Target: ferredoxin CarAc, from the Bacteroidota/Chlorobiota group.

Target sequence: MQNEYVKICKMEDIKEGIGQRFDIDDENEAAVFKIGDEYYAVDNVCPHNHNAKIYKGDLQDKHVTCPVHGYRFSLLTGEQPDKPGCRLRIFEIKIDGGFLYIKKPGRKIFDFHF

Starting nanobody, numbered sequentially along the chain: EVQVVESGGGLVQPGGSLRLSCAASGFTNGFSSYLIGWYRQAPGNQHERVAIINFNGNTEYPDSVKGRFTISRDNAKNTGYLQMNSLKSEDTAVYYCAAYDATYPDLTYWGQGTQVTVSS

In silico complex, binder last:
Amino acid sequence: MQNEYVKICKMEDIKEGIGQRFDIDDENEAAVFKIGDEYYAVDNVCPHNHNAKIYKGDLQDKHVTCPVHGYRFSLLTGEQPDKPGCRLRIFEIKIDGGFLYIKKPGRKIFDFHF
Amino acid sequence: EVQVVESGGGLVQPGGSLRLSCAASGFTNGFSSYLIGWYRQAPGNQHERVAIINFNGNTEYPDSVKGRFTISRDNAKNTGYLQMNSLKSEDTAVYYCAAYDATYPDLTYWGQGTQVTVSS
């Protein structure tokens, strides 16, 4: 079963280099960034301490720095370039009719809880 | 089960070009929902990622190959590609395709590798 998209905002609501937080569903929230003509959506919840503050992070070289403990994550892959560790989730974006949509994450909870 | 299989490796002279393919199958949510990465390993070295493309079309390359290698994907054919131009002897390695679900980042699927040899 394919996951549905959630309408998030107008494209112009996302300002260059300024992160914004949006709810995707009851369990997930995204941090959205615009860099040039590209949009990135990542998990707003940092995997290290579960703070929902990634959207406040500093951007450099398409990486966001979590403001709580300073861990850096690629907006493209969610990977930490300088340390082994957990990846930040990234979300699929669709642009349609001047609006930005995010695909709800798939239900794979049984695979991860086993 | 997700499986990826590389092809297109071989022997090529310095300055030459080669195109690798990564054929993928078994995706529950479809190929378009995965990131595709190309990695290489030469004897005695650790794996080095040489290209990655996410499901939004964004790409990234290390400086060692930037401008020479181009990653792409054809979601209709469930295939990723690595175009390698201006090849050098230091590009000699086994090249691996990896598919991973960036929403559930602990799931990474690797191919068996394809040998690329750049030699005079």

All structures and binding outcomes here are computed predictions, with no affinity measurements behind them.

## Variant 1: p.Ser33Tyr

The binder's Ser33, in CDR1, hydrogen-bonds to target Lys103. With p.Ser33Tyr, the binder is expected to bind about as tightly. The ring rests against target Lys103 and Gly106, perhaps making up for the lost bond. The starting nanobody remains the working design.

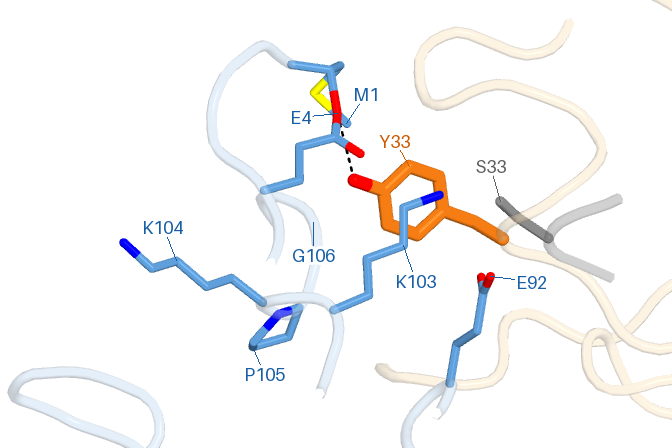
p.Ser33Tyr near target Lys103 and Gly106, with the old side chain gray, the new one orange and target residues blue. Throughout, dashed lines are the polar contacts of just the one model drawn; a bond that most other predictions lack is treated as absent in the text.

## Variant 2: p.Asn54Glu and p.Thr103Ser

Asn54 in CDR2 hydrogen-bonds to the target backbone at Leu76. Thr103 in CDR3 does so at Ile90 and touches target Pro105. This variant's predicted affinity comes out far behind the working design's. No reliable pose emerges, so contacts cannot explain the loss, and neither mutation can be singled out.

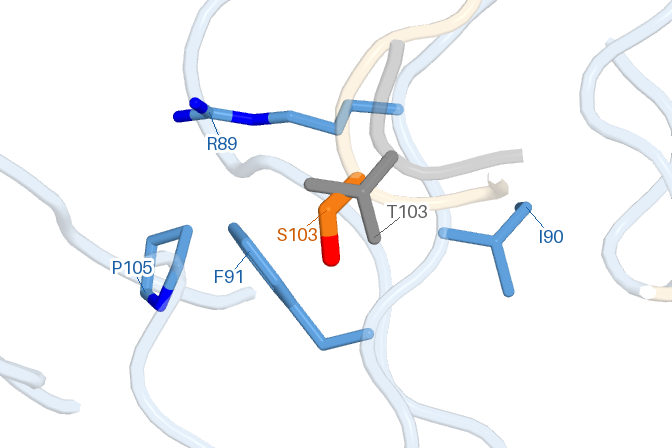
p.Thr103Ser near target Ile90, Phe91 and Pro105.

## Variant 3: p.Tyr104Trp

The mutation enlarges CDR3's Tyr104, which hydrogen-bonds to the backbone of target Gly106 and lies against Gly106 and Lys108. The modelled hold is neither tighter nor looser. Tryptophan keeps the bond and lies along target Arg107 and Lys108, suggesting that either aromatic suits this loop.

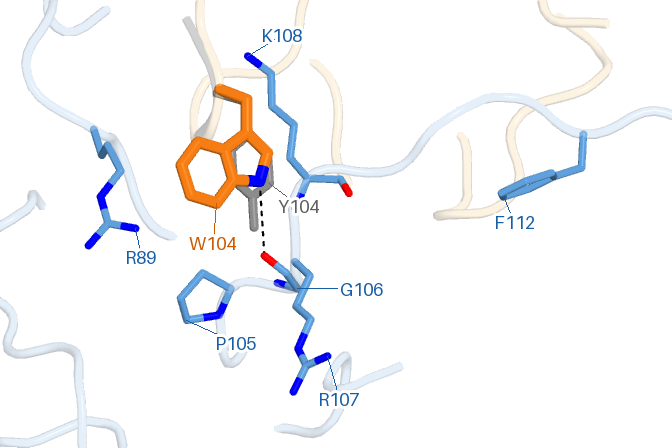
p.Tyr104Trp near target Gly106, Arg107 and Lys108.

## Variant 4: p.Thr103Val

The binder's Thr103, which contacts target Ile90 and Pro105, trades its hydroxyl for a methyl. Compared with the working design, the variant shows essentially no change in predicted affinity. Valine makes no lasting target contact, so threonine's contacts seem dispensable here.

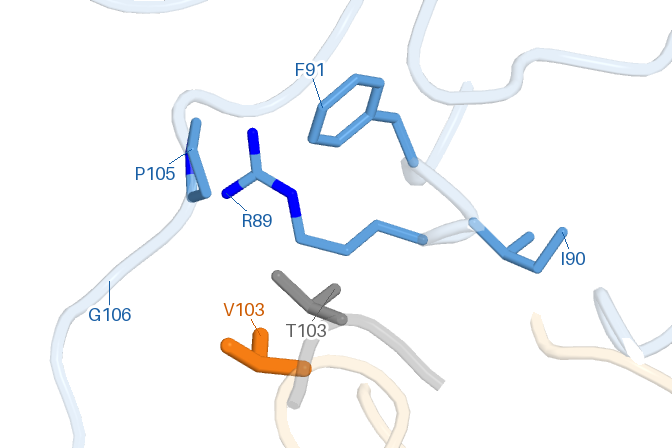
p.Thr103Val near target Ile90 and Pro105.

## Variant 5: p.Gly30Gln and p.Leu107Val

Neither Gly30 in CDR1 nor Leu107 in CDR3 touches the target consistently. What the pair does to predicted binding is improve it, and this becomes the working design.

Gln30 makes no stable contact, and Val107 only grazes target Arg87. Binder Tyr39 gains a hydrogen bond to target Glu79, while binder Asn56 and Asn58 lose theirs to target Ile93 and Glu38. The benefit may be indirect, through how the loops settle.

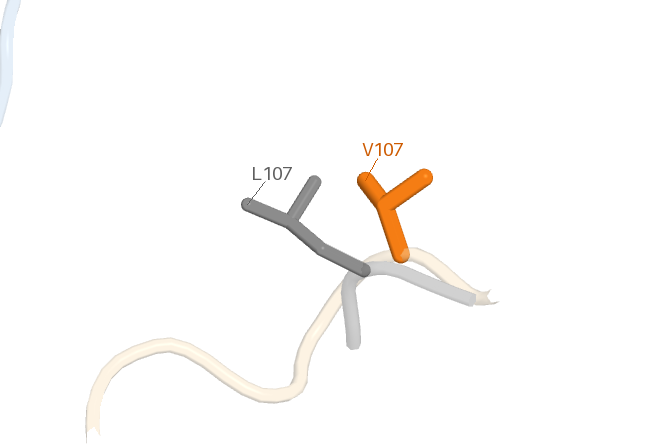
p.Leu107Val, with the old binder overlaid on the new pose and no target residue near enough to draw.

## Variant 6: p.Val107Leu

The binder's Val107, at the fringe of target Arg87, reverts to leucine while Gln30 stays. The variant is predicted to lose affinity. Leucine also just brushes Arg87, but binder Tyr100 and Ala102 lose their hydrogen bonds to the target backbone at Thr77 and Ile90. Valine therefore contributes in its own right, possibly by helping CDR3 seat, and is kept.

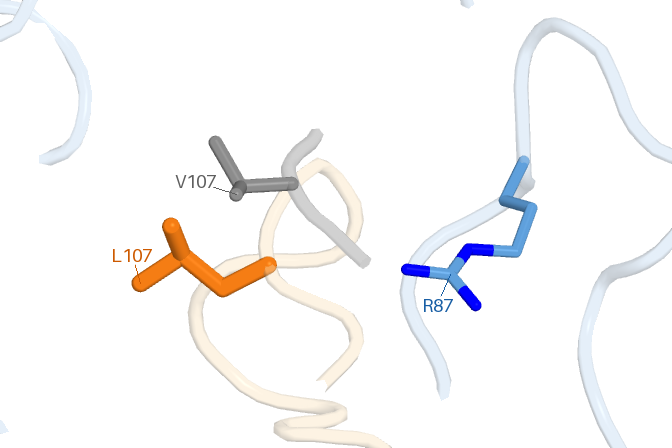
p.Val107Leu near target Arg87.

## Variant 7: p.Ile52Asn

Ile52 in CDR2 sits against target Thr77. With p.Ile52Asn, binding is expected to be about as tight. Asparagine still meets Thr77, but the pose shifts. Binder Asn54 loses its bond to target Leu76 and binder Ser33 gains one to target Glu92, changes that may offset each other.

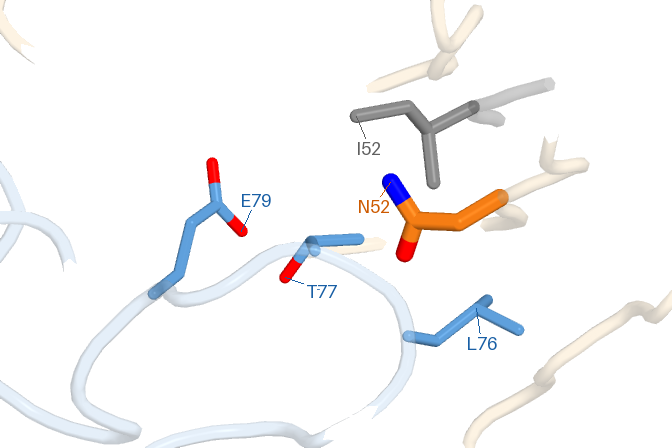
p.Ile52Asn near target Leu76, Thr77 and Glu79.

## Variant 8: p.Thr103Tyr and p.Thr108Glu

In the working design's CDR3, Thr103 touches target Phe91 and Pro105, and Thr108 hydrogen-bonds to target Arg87. The variant's computed affinity comes out behind.

Tyr103 adds hydrogen bonds to the target backbone at Glu92 and Lys103, and Glu108 forms a salt bridge with Arg87. However, the binder moves, and its Tyr39 and Tyr100 lose their bonds to target Glu79 and Thr77. These losses may outweigh the local gains.

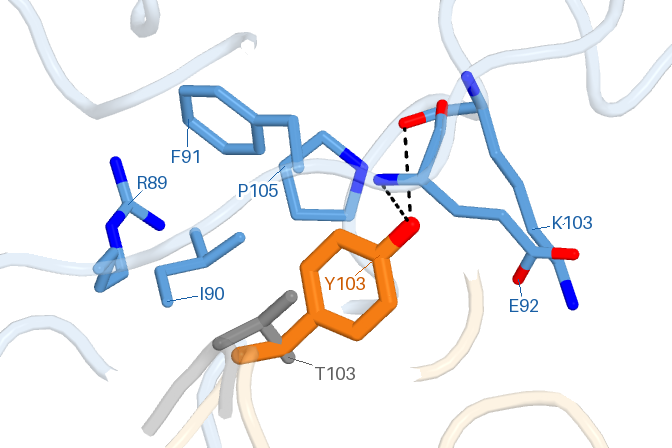
p.Thr103Tyr near target Phe91, Glu92, Lys103 and Pro105.

## Variant 9: p.Leu35Gln and p.Phe55His

The mutations replace CDR1's Leu35, which touches target Thr77, and CDR2's Phe55, which covers target Ile90, Phe91 and Glu92. The predicted hold is far looser. The binder cannot be placed with confidence. Making two hydrophobic contacts more polar could be costly, though each mutation's share is unknown.

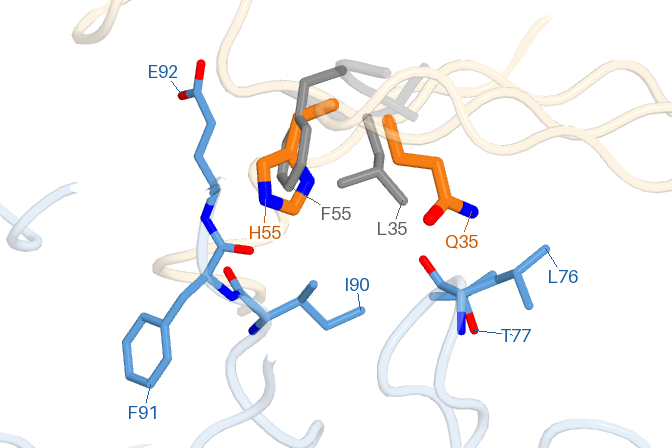
p.Leu35Gln and p.Phe55His near target Thr77, Ile90, Phe91 and Glu92.

## Variant 10: p.Thr108Gln

The binder's Thr108 hydrogen-bonds to target Arg87. Compared with the working design, the binder carrying p.Thr108Gln shows a loss of predicted affinity. Glutamine finds no steady partner, the pose shifts, and the hydrogen bonds from binder Tyr39 and Tyr100 disappear again. Threonine's short reach may suit this spot.

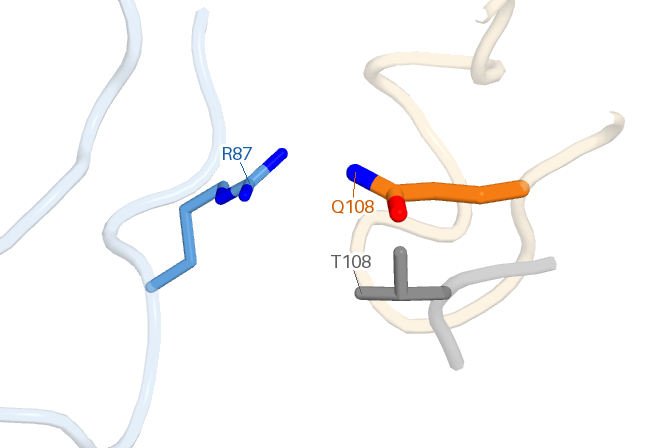
p.Thr108Gln near target Arg87.

## Variant 11: p.Ile52Thr

The binder's Ile52, against target Thr77, becomes a smaller, still branched threonine. This does essentially nothing to predicted binding. The Thr77 contact survives, as it does with asparagine, suggesting that modest polar side chains can stand in for isoleucine.

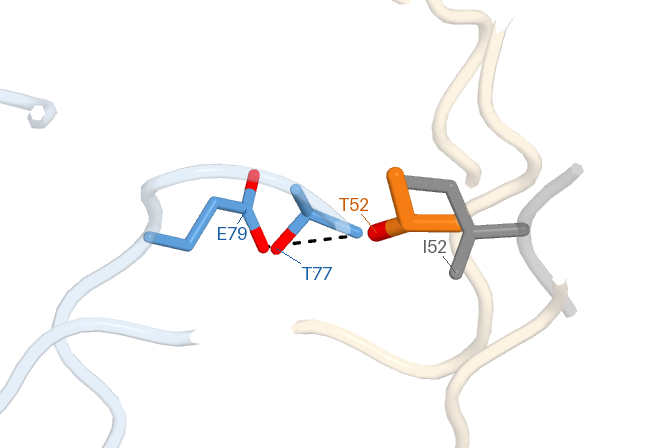
p.Ile52Thr near target Thr77 and Glu79.

## Variant 12: p.Asn29Gln and p.Ile52Phe

Asn29 in CDR1 has no regular target partner, while binder Ile52 touches target Thr77. The variant is predicted to suffer a large loss of affinity. No dependable pose is found. Crowding by phenylalanine would fit the tolerance for smaller residues at position 52, but p.Asn29Gln may also contribute.

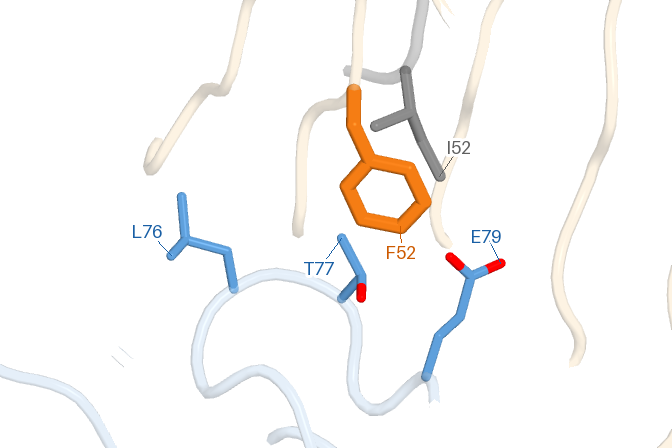
p.Ile52Phe near target Leu76, Thr77 and Glu79.

## Variant 13: p.Asn29Leu

The binder's Asn29, lacking a stable target contact, now changes alone. With p.Asn29Leu, the binder is expected to bind less tightly. Leucine reaches target Lys108 and other contacts form, but binder Tyr39 loses its bond to target Glu79. The contacts do not clearly explain the decline.

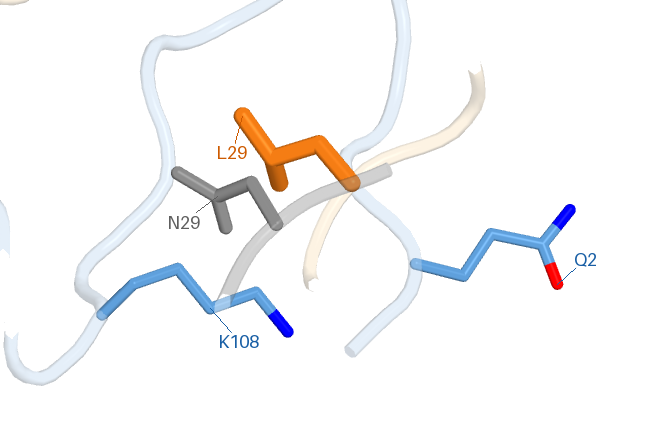
p.Asn29Leu near target Gln2 and Lys108.

## Variant 14: p.Pro105Leu and p.Thr108Asn

CDR3's Pro105 nestles against target Arg87 and Arg89, and both its backbone and binder Thr108 hydrogen-bond to Arg87. The variant's predicted affinity falls behind the working design's. Leu105 keeps no consistent contact and Asn108 only skims Arg87. A weaker grip on that arginine is a likely cause, through either mutation or both.

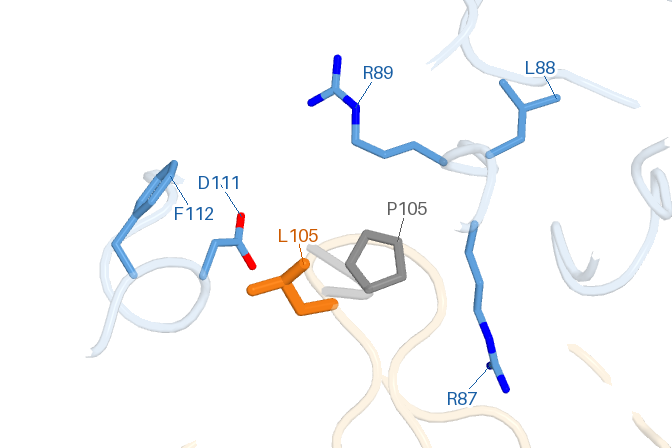
p.Pro105Leu near target Arg87, Leu88 and Arg89.

## Variant 15: p.Phe55Pro

Proline replaces CDR2's Phe55, whose ring spans target Ile90, Phe91 and Glu92. The modelled hold is far tighter, and this becomes the working design.

Pro55 touches only Glu92, but neighbouring binder Asn56 now hydrogen-bonds to the target backbone at Phe91 and Ile93 and leans on Glu92. Proline's compact size and restricted backbone may position Asn56 for these bonds. The gain comes despite losing the bond from binder Tyr39 to target Glu79.

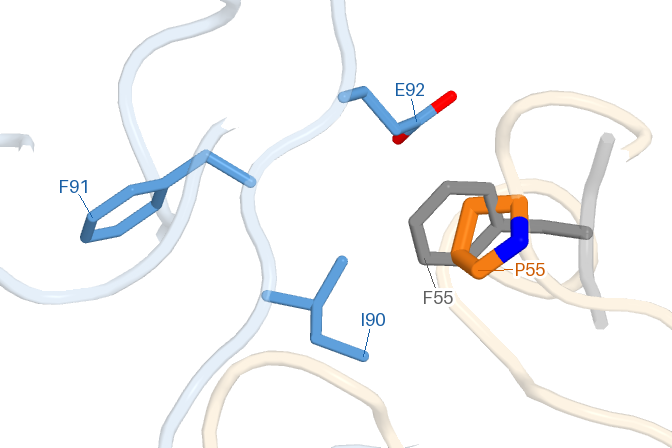
p.Phe55Pro near target Ile90, Phe91 and Glu92.

## Variant 16: p.Asn29Phe

The binder's Asn29 still makes no lasting contact. Compared with the new working design, p.Asn29Phe shows no real change in computed affinity. Phenylalanine meets target Lys108, while binder Pro55 and Thr103 lose packing contacts. As with leucine, reaching Lys108 from here appears to bring no net benefit.

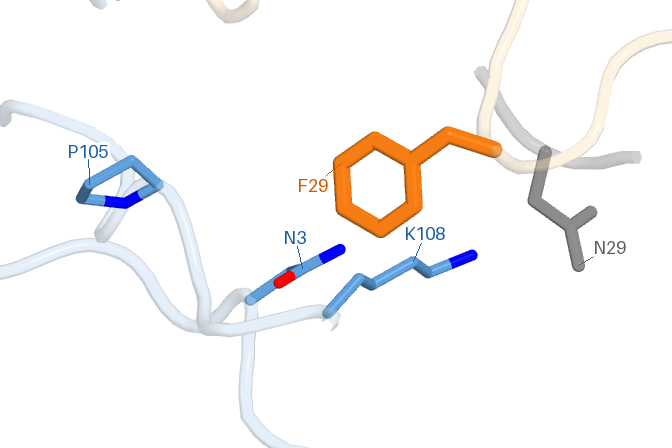
p.Asn29Phe near target Asn3, Pro105 and Lys108, with the old binder overlaid on the new pose.

## Variant 17: p.Ala102Glu and p.Pro105Tyr

In CDR3, Ala102 and Pro105 rest on target Ile90 and Arg87 respectively, each also hydrogen-bonding to its partner through its own backbone. What these mutations do to predicted binding is reduce it sharply. Both new residues still touch those partners, but both bonds vanish. The larger side chains may displace the loop's backbone, though their separate effects are unknown.

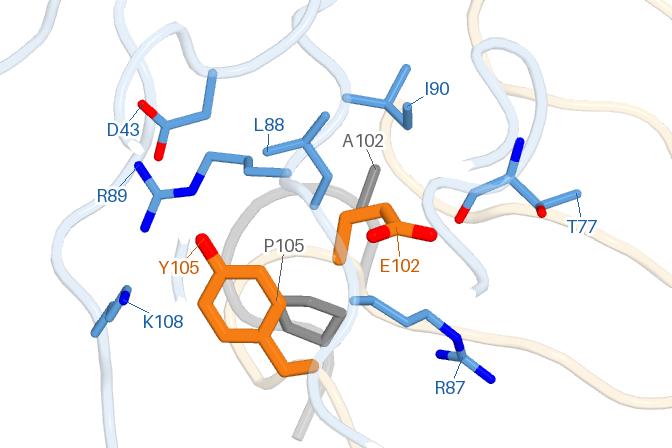
p.Ala102Glu and p.Pro105Tyr near target Arg87, Arg89 and Ile90.

## What the predictions favor

The best design is variant 15, carrying p.Gly30Gln, p.Phe55Pro and p.Leu107Val. It has a confidently modelled interface and is predicted to bind far better than the starting nanobody.

Final sequence: EVQVVESGGGLVQPGGSLRLSCAASGFTNQFSSYLIGWYRQAPGNQHERVAIINPNGNTEYPDSVKGRFTISRDNAKNTGYLQMNSLKSEDTAVYYCAAYDATYPDVTYWGQGTQVTVSS

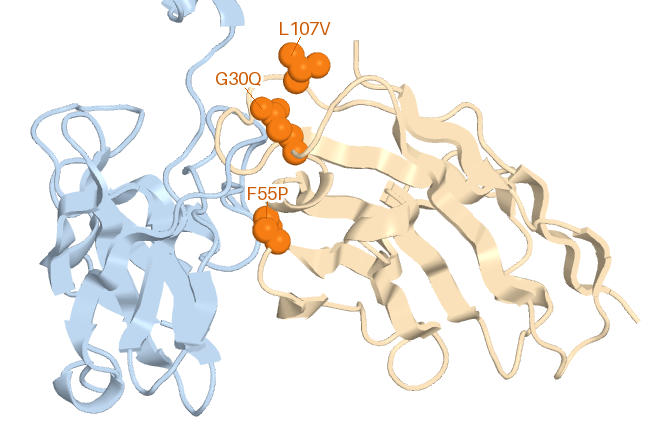
The final complex, with the target pale blue, the binder pale orange and the mutated side chains as orange spheres.

The predictions favor a binder that hydrogen-bonds to the target's exposed backbone. Binder Asn54 and Tyr100 engage target Leu76 and Thr77, binder Ala102 pairs with target Ile90, and binder Asn56 reaches target Phe91 and Ile93. Proline at binder position 55 and valine at 107 appear to support several of these bonds indirectly.

The binder's Pro105 and short, polar Thr108 hold target Arg87, and its position 104 accepts tyrosine or tryptophan against the target's Gly106 to Lys108 loop. Binder Arg49 and Asp106 form salt bridges with target Glu79 and Lys108. Target Thr77 is covered by binder Leu35 and a modestly sized residue at 52.

The predictions disfavor glutamine at binder position 108 and leucine at 29 or 107. Paired mutations also caution, less conclusively, against bulk at 52, 102 and 105, glutamate at 54, and more polar residues at 35 and 55. Extra contacts seem to count for little when they disturb how the loops sit.